Researcher: An exposed methionine on a helix of the target, bacterial large ribosomal subunit protein uL6, sits amid the site for this 70-residue minibinder.

The target sequence is: MSRIGKMPVELPEGVKAELAGQKLSVSGKNGKLERTVRSEIKISIEDGEIVLTRKDDSKKSRAFHGMERALINNMVKGVATGFEKELQLIGVGYRADTKGTNLELGLGYSHPITFQVPKGIKASVLKEGREIFVKLEGPDKQQVGQVAAQIRSLRPPEPYKGKGVRYRNEQVRRKAGKAGK

The starting binder is: DNFQEFIQFLFEMEDQLSPEGQEAQRRIIQVLAKGENEESIRKVLAILEAAEDDENIRDIKEVFRLLFYN

Predicted complex (target, then binder):
């Protein structure tokens, strides 16, 4: 894995990469992302590929080489095709709707929740039968993941009936019923 | 900063994690959401150590140590 991590990151059609010193910029259909690559790693753009070379064989250089390749690979994928996360709302009377750049949520509290969706994220509501999903999309995998985590934290799944906000296909550990207490 | 870089790497590795590794990731995100300090660093390391059966968690821990312990 780390030895194969010397393999270049290929730039698919429609993705452009620019390098200014250690600052890498990639752009494509889904936007533009930038990263300053760690100094332990030599970076270059060669014939439609991003090439990463570590300075030495130290443990530190090997670890950061693998990290940088993974991060850059996902930058390229993000601007080319994008990333998404889906959240499921589980609870009687739970609801979601989009209004402009806001996601309005009914999660069983005495008041509705308005979540301001940051730039770079598209939020939409999907209904599959009786199940309600919130879909988050964007080029920045970390941003999509953090926004998803923030929304889940508004009402995390409770351990008895599993009510709350969870990731699509998340398994929620359940405690024994109240008879076991 | 190192917290932001670690969080970025944690999410980039997400798809390679086992179910146990994904649970560890969720716990780590919760810890860091409450504060980015020395106590949270110790808690994150403990979570990573508890999930070391996942090979990718071991890689994440190695990066974490380099970012925060040197």
């Amino acid at each position: 894995m780390s030895r194969i991590g010397k393999m270049p990151v290929e730039l698919p059609e429609g993705v452009k990469a620019e390098l200014a010193g250690q600052k890498l910029s990639v752009s494509g259909k889904n936007g533009k992302l930038e990263r300053t690559v760690r100094s332990e790693i030599k970076i270059s753009i060669e014939d439609g590929e991003i090439v990463l070379t570590r300075k030495d064989d130290s443990k530190k250089s090997r670890a950061f080489h693998g990290m940088e390749r993974a991060l850059i690979n996902n930058m390229v994928k993000g601007v080319a095709t994008g990333f998404e996360k889906e959240l499921q709302l589980i609870g009687v009377g739970y609801r979601a709707d989009t209004k402009g750049t806001n996601l309005e949520l009914g999660l069983g509290y005495s008041h509705p929740i308005t979540f301001q969706v940051p730039k770079g994220i598209k939020a939409s509501v999907l209904k599959e039968g009786r199940e309600i999903f919130v879909k988050l999309e964007g080029p920045d995998k970390q941003q999509v993941g953090q926004v998803a985590a923030q929304i889940r934290s508004l009402r995390p799944p409770e351990p008895y009936k599993g009510k709350g906000v969870r990731y699509r296909n998340e398994q929620v550990r359940r405690k024994a019923g109240k008879a076991g207490k | 900063d190192n917290f932001q870089e670690f969080i970025q790497f944690l999410f980039e590795m997400e798809d390679q994690l086992s179910p146990e590794g994904q649970e560890a990731q969720r716990r780590i995100i919760q810890v860091l959401a409450k504060g980015e300090n020395e106590e949270s660093i110790r808690k994150v390391l403990a979570i990573l150590e508890a999930a070391e059966d996942d090979e990718n968690i071991r890689d994440i821990k190695e990066v974490f140590r380099l970012l925060f312990y040197n």

Modeller: All structures and binding changes here are computed predictions, not laboratory measurements. That methionine is the target's Met67, which meets binder Glu5 and Phe9 from helix 1 and Val63 from helix 4.

Researcher: Take Phe11→Tyr + Asp59→Phe. Binder Phe11, in helix 1, rests against target Gln142, Gly145 and Gln146, while Asp59, in binder helix 4, has no steady contact. Is the mutant predicted to attach better?

Modeller: Yes, it is, and it becomes the parent sequence. Tyr11 keeps the same neighbours and Phe59 reaches target Ala63 and Gly66, though binder Gln4 loses its hydrogen bond to target Gln142. A ring may suit the flat surface left by alanine and glycine, but neither mutation can be credited alone.

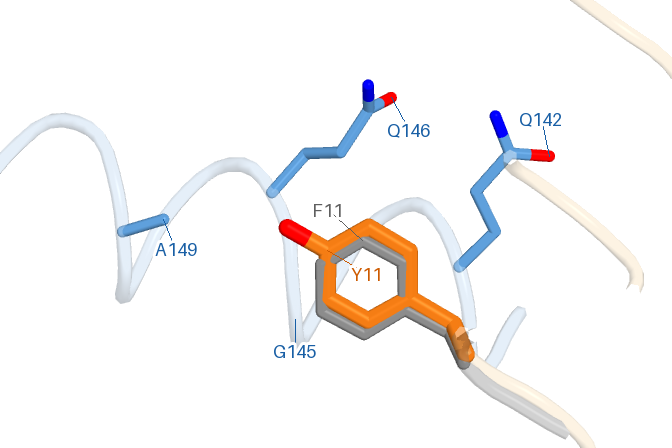
Phe11→Tyr is shown with the old side chain gray, the new one orange, and target Gln142, Gly145, Gln146 and Ala149 blue. These views use one predicted model apiece and draw its polar contacts as dashes; the text goes by what most predictions agree on, which may be fewer bonds.

Researcher: Binder Asp15, in helix 1, forms a salt bridge with target Lys141. Does Asp15→Glu enhance predicted affinity over the parent sequence?

Modeller: No, it is comparable, so Asp15 stays. Glutamate makes the same bridge, suggesting that either length serves. Binder Glu12 loses contact with target Leu71 and a backbone hydrogen bond with Asn74.

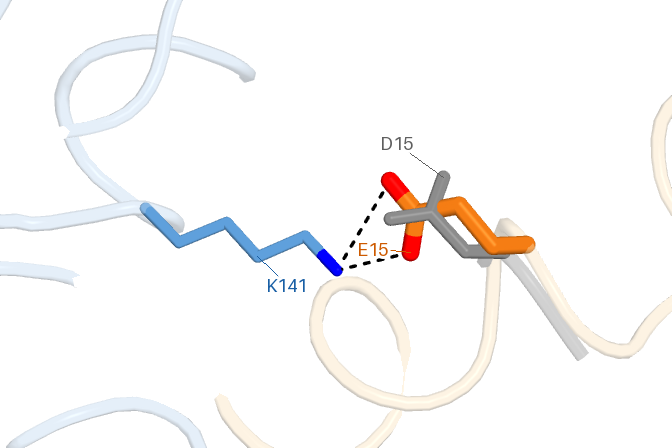
Asp15→Glu is shown beside target Lys141.

Researcher: Binder Ala33, in helix 2, has no lasting contact with the target. Is Ala33→Leu modelled as better, worse or a tie?

Modeller: Better, and it is carried forward. Leucine reaches target Ala149, probably burying nonpolar surface that alanine is too short to cover. The gain comes even though binder Glu12 loses the same contacts as in the previous mutant.

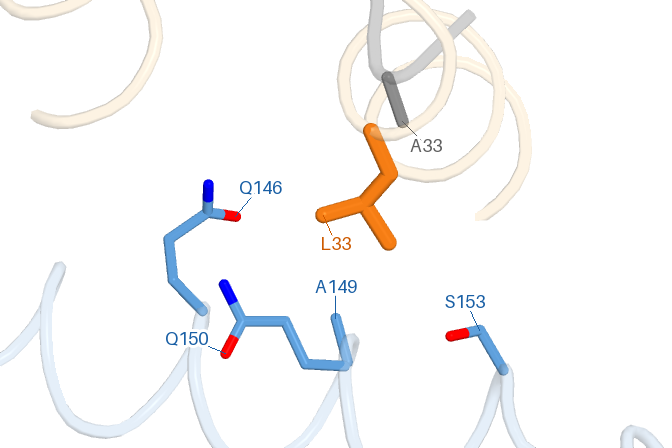
Ala33→Leu appears with target Gln146, Ala149, Gln150 and Ser153.

Researcher: Binder Leu66, in helix 4, lies against target Lys60 and Phe64. After Leu66→Phe, is tighter attachment expected?

Modeller: No, about as before, so leucine remains. The ring also touches target Lys59 and Ala63, and binder Asn2 gains a hydrogen bond to target Arg38. However, binder Glu62 leaves target Lys59, and binder Glu23 approaches the like-charged target Glu170, so gains and losses may cancel.

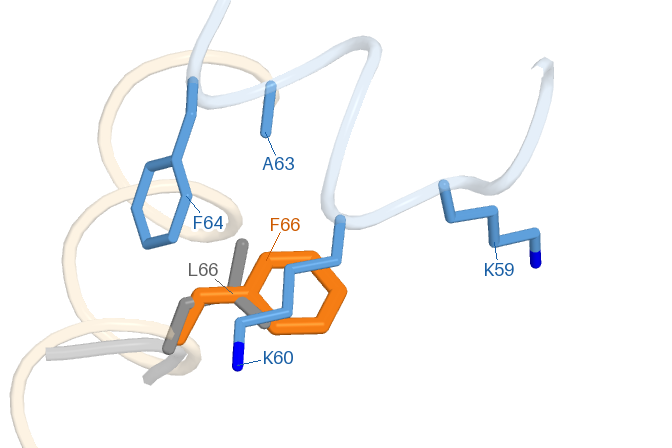
Leu66→Phe is drawn with target Lys59, Lys60, Ala63 and Phe64.

Researcher: In helix 1, binder Gln8 hydrogen-bonds to target Arg35 and touches Gln142. Does Gln8→Asn raise the computed affinity?

Modeller: No, it is comparable, and Gln8 is retained. The shorter amide loses the Arg35 bond but contacts target Leu71 as well as Gln142, and binder Glu12 regains Leu71. That looks like an even trade.

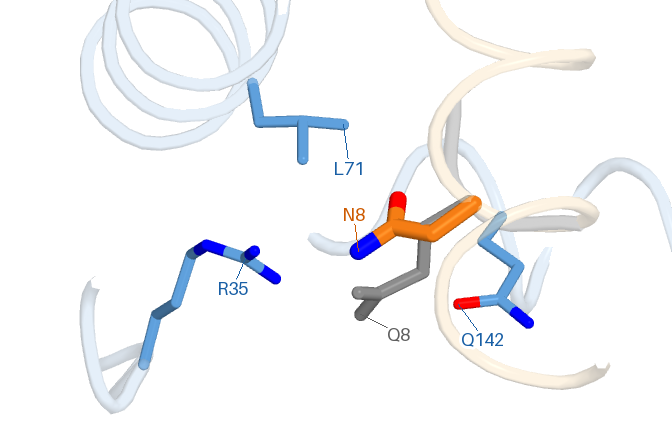
Gln8→Asn is shown among target Arg35, Leu71 and Gln142.

Researcher: Binder Glu12, in helix 1, sits against target Ala70 and Asn74, hydrogen-bonding to the latter. How does the prediction class Glu12→Ala: better, worse or tied?

Modeller: Better, by a large margin, and it joins the parent sequence. Alanine gives up that bond but nestles against target Ala70, Leu71 and Asn74, while binder Glu14 gains contact and a salt bridge with target Lys141. A methyl group probably fits this spot without the cost of stripping water from a charge, and alanine also favors a helix.

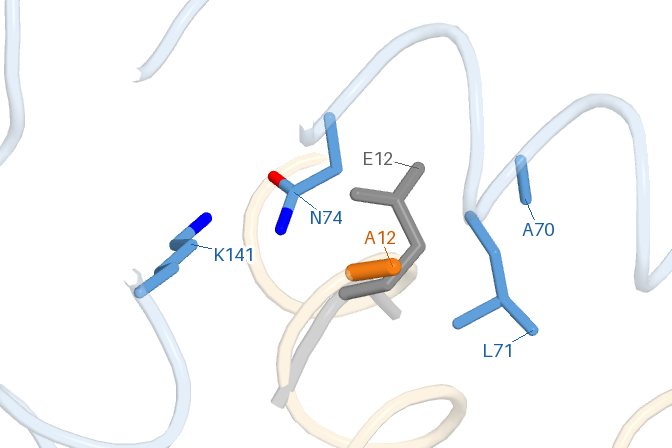
Glu12→Ala appears with target Ala70, Leu71, Asn74 and Lys141.

Researcher: Binder Glu62, in helix 4, touches target Ala63. Is the binder predicted to hold on better after Glu62→Gln?

Modeller: No, about as before, so it is not adopted. Glutamine keeps that contact, while binder Tyr11 loses a hydrogen bond to the backbone of target Gln146. The charge here seems to matter little.

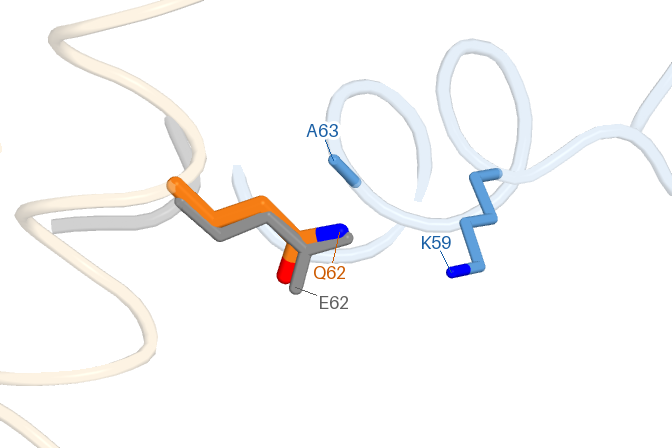
Glu62→Gln is drawn beside target Lys59 and Ala63.

Researcher: Binder Ile7, in helix 1, leans on target Gln142 and Gln146. Does Ile7→Gln show enhanced modelled affinity?

Modeller: No, comparable, and isoleucine stays. Glutamine only grazes those residues. Binder Gln8 loses a hydrogen bond to target Gln142, and binder Tyr11 loses packing and a hydrogen bond with target Gln146. Possibly in compensation, binder Asp15 forms a salt bridge with target Lys77, and binder Leu33 reaches target Gln150.

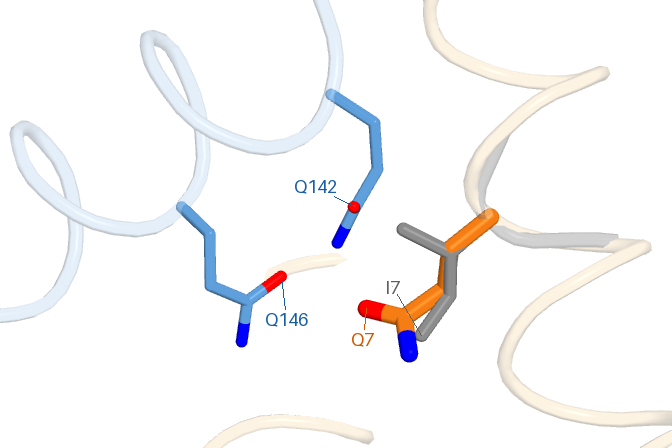
Ile7→Gln is shown with target Gln142 and Gln146.

Researcher: With that isoleucine still against the same glutamines, is Ile7→Val predicted to be better, worse or a tie?

Modeller: A tie, leaving the parent sequence unchanged. Valine keeps the same contacts, so isoleucine's extra carbon appears dispensable.

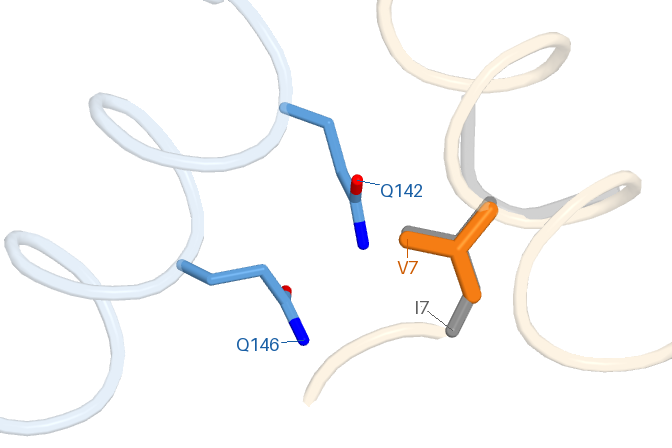
Ile7→Val is shown with target Gln142 and Gln146.

Researcher: Binder Phe9, in helix 1, covers target Met67 and Ala70. Is attachment expected to improve with Phe9→Leu?

Modeller: No, it is much as before, and Phe9 is kept. Leucine holds Met67 but not Ala70, and binder Ala12 loses target Leu71. Nonpolar contact with the methionine may be what counts here, with or without a ring.

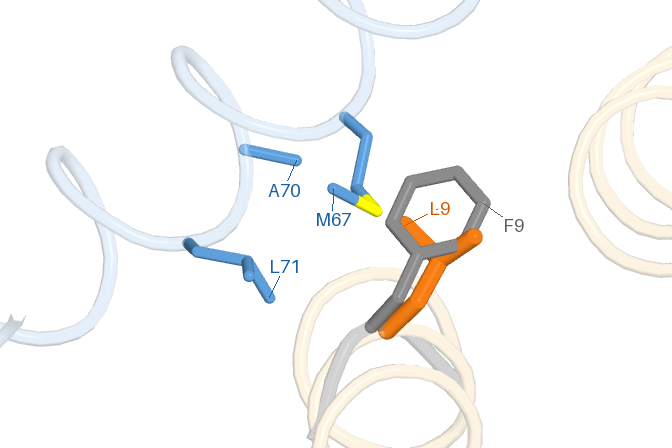
Phe9→Leu appears beside target Met67, Ala70 and Leu71.

Researcher: Consider Ala12→Leu + Val63→Phe. Binder Ala12 meets target Ala70, Leu71 and Asn74, and binder Val63 meets target Ala63 and Met67. Is predicted affinity enhanced?

Modeller: No, it is greatly diminished, and neither mutation is kept. Leu12 touches target Met67, Ala70 and Leu71, and Phe63 touches target Phe64 and Met67. Binder Glu5, Phe9 and Glu14 lose packing against target Arg35, Ala70 and Lys141 respectively, although binder Arg26 gains contact and a salt bridge with target Glu170. Added bulk around Met67 may unseat helix 1, but either mutation, or both, could be responsible.

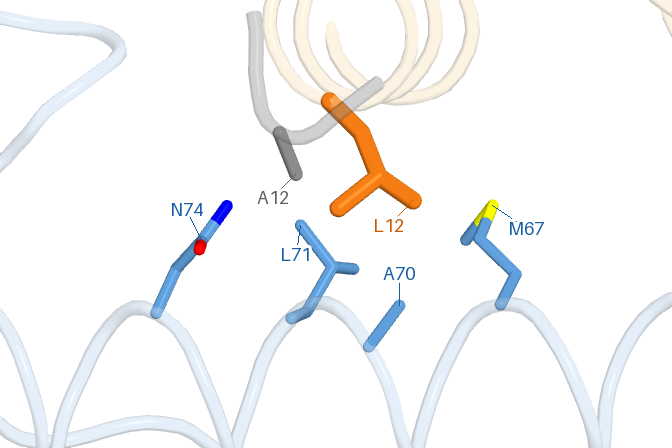
Ala12→Leu is drawn with target Met67, Ala70, Leu71 and Asn74.

Researcher: Now Tyr11→His + Phe59→Leu. Binder Tyr11 lies along target Lys141, Gln142, Gly145 and Gln146, hydrogen-bonding with all but Gln142, and binder Phe59 covers target Ala63 and Gly66. Is the computed result better, worse or a tie?

Modeller: A tie, so the parent sequence stands. His11 loses Lys141 and the backbone hydrogen bonds but keeps the other neighbours and a bond to Gln146, while Leu59 covers the same patch as phenylalanine. Binder Ala12 gains a backbone hydrogen bond with target Asn74, and binder Leu33 meets target Gln150. Binder Gln8 loses its bond to target Gln142, and binder Glu14 its packing against target Lys141. The replacements seem to preserve enough coverage, at least together.

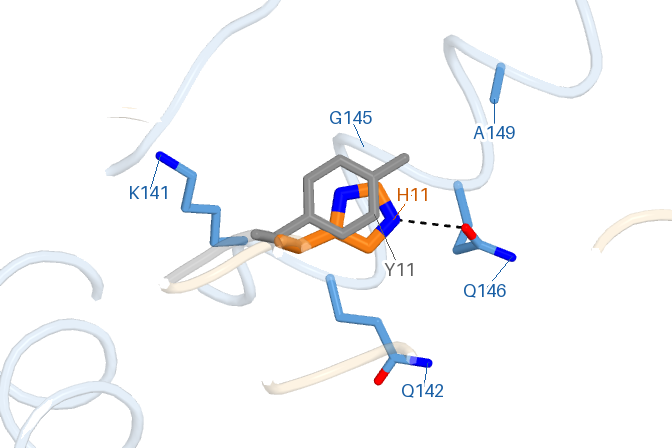
Tyr11→His appears with target Lys141, Gln142, Gly145, Gln146 and Ala149.

Researcher: Binder Lys61, in helix 4, has no stable partner on the target. Is Lys61→Leu predicted to attach better?

Modeller: No, about as before, and lysine stays. Leucine finds no partner either, which probably explains the lack of change.

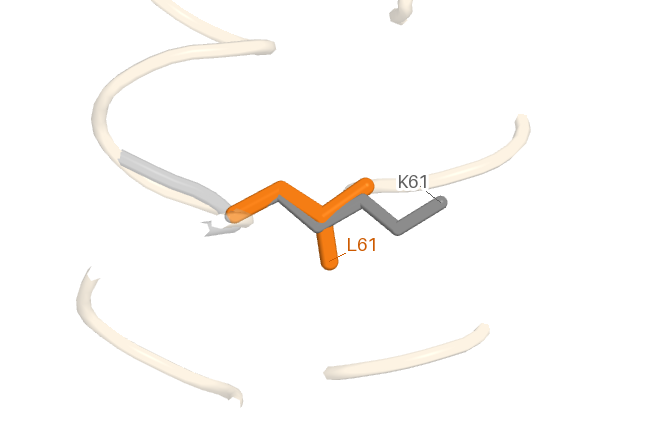
Lys61→Leu is shown with no target residue close enough to draw.

Researcher: Back at binder Glu62, which touches target Ala63, does Glu62→Asp enhance the expected affinity?

Modeller: No, it is comparable, so Glu62 remains. The shorter aspartate has no steady target contact, suggesting that this one contributes little.

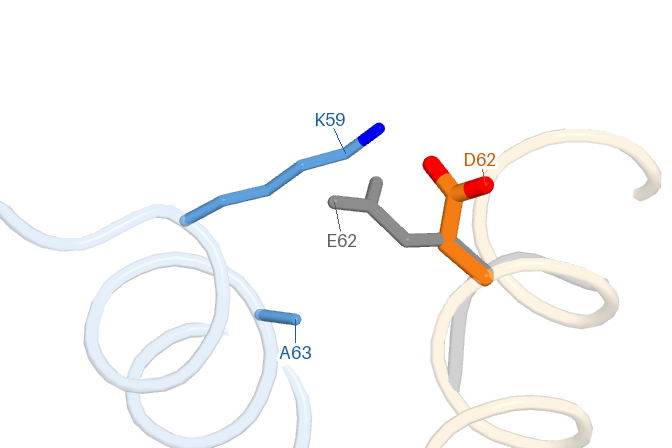
Glu62→Asp is drawn with target Lys59 and Ala63.

Researcher: Binder Asp15 still pairs with target Lys141. Against the current parent sequence, is Asp15→Glu modelled as better, worse or tied?

Modeller: Tied again, and not adopted. The salt bridge persists, so the extra length apparently adds nothing in this background either.

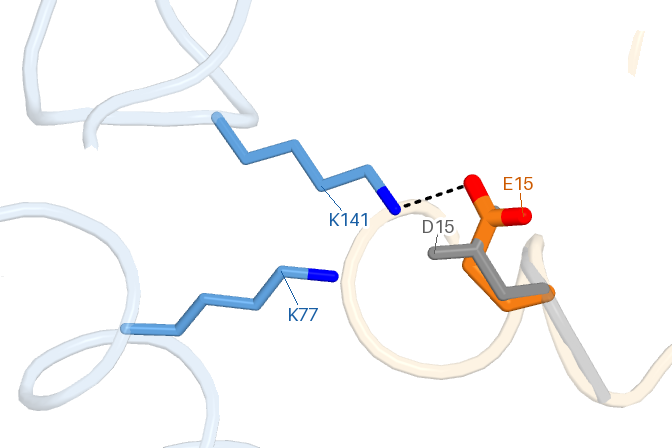
Asp15→Glu appears beside target Lys77 and Lys141.

Researcher: Which sequence ranks best overall?

Modeller: The mutant with Phe11→Tyr + Glu12→Ala + Ala33→Leu + Asp59→Phe, which is predicted to bind far better than the start and has a confidently modelled interface.

Its sequence is: DNFQEFIQFLYAMEDQLSPEGQEAQRRIIQVLLKGENEESIRKVLAILEAAEDDENIRFIKEVFRLLFYN

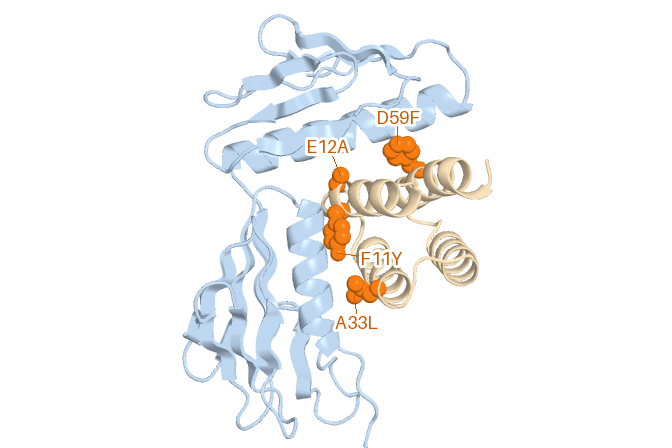
The whole final complex has the target pale blue, the binder pale orange, and side chains that differ from the start as orange spheres.

Researcher: What does this target want from a binder?

Modeller: The predictions most clearly favor a small, uncharged side chain at binder position 12, facing target Ala70, Leu71 and Asn74, and a longer nonpolar one at binder position 33, reaching target Ala149. They also favor a hydrogen-bonding ring at binder position 11 with a hydrophobic residue at 59, though those are only assessed together.

Around these, the best model has nonpolar binder residues 9 and 63 on target Met67, and binder leucines 66 and 67 on target Phe64. Acidic residues meet the target's positive charges: binder Glu5 pairs with target Arg35 and Arg38, binder Glu14 with target Lys85 and Lys141, and binder Asp15 with Lys141 too. The substitutions at binder positions 7, 8, 9, 15, 61, 62 and 66 bring no predicted gain. The predictions favor avoiding glutamate at position 12, and avoiding added bulk at 12 and 63 together.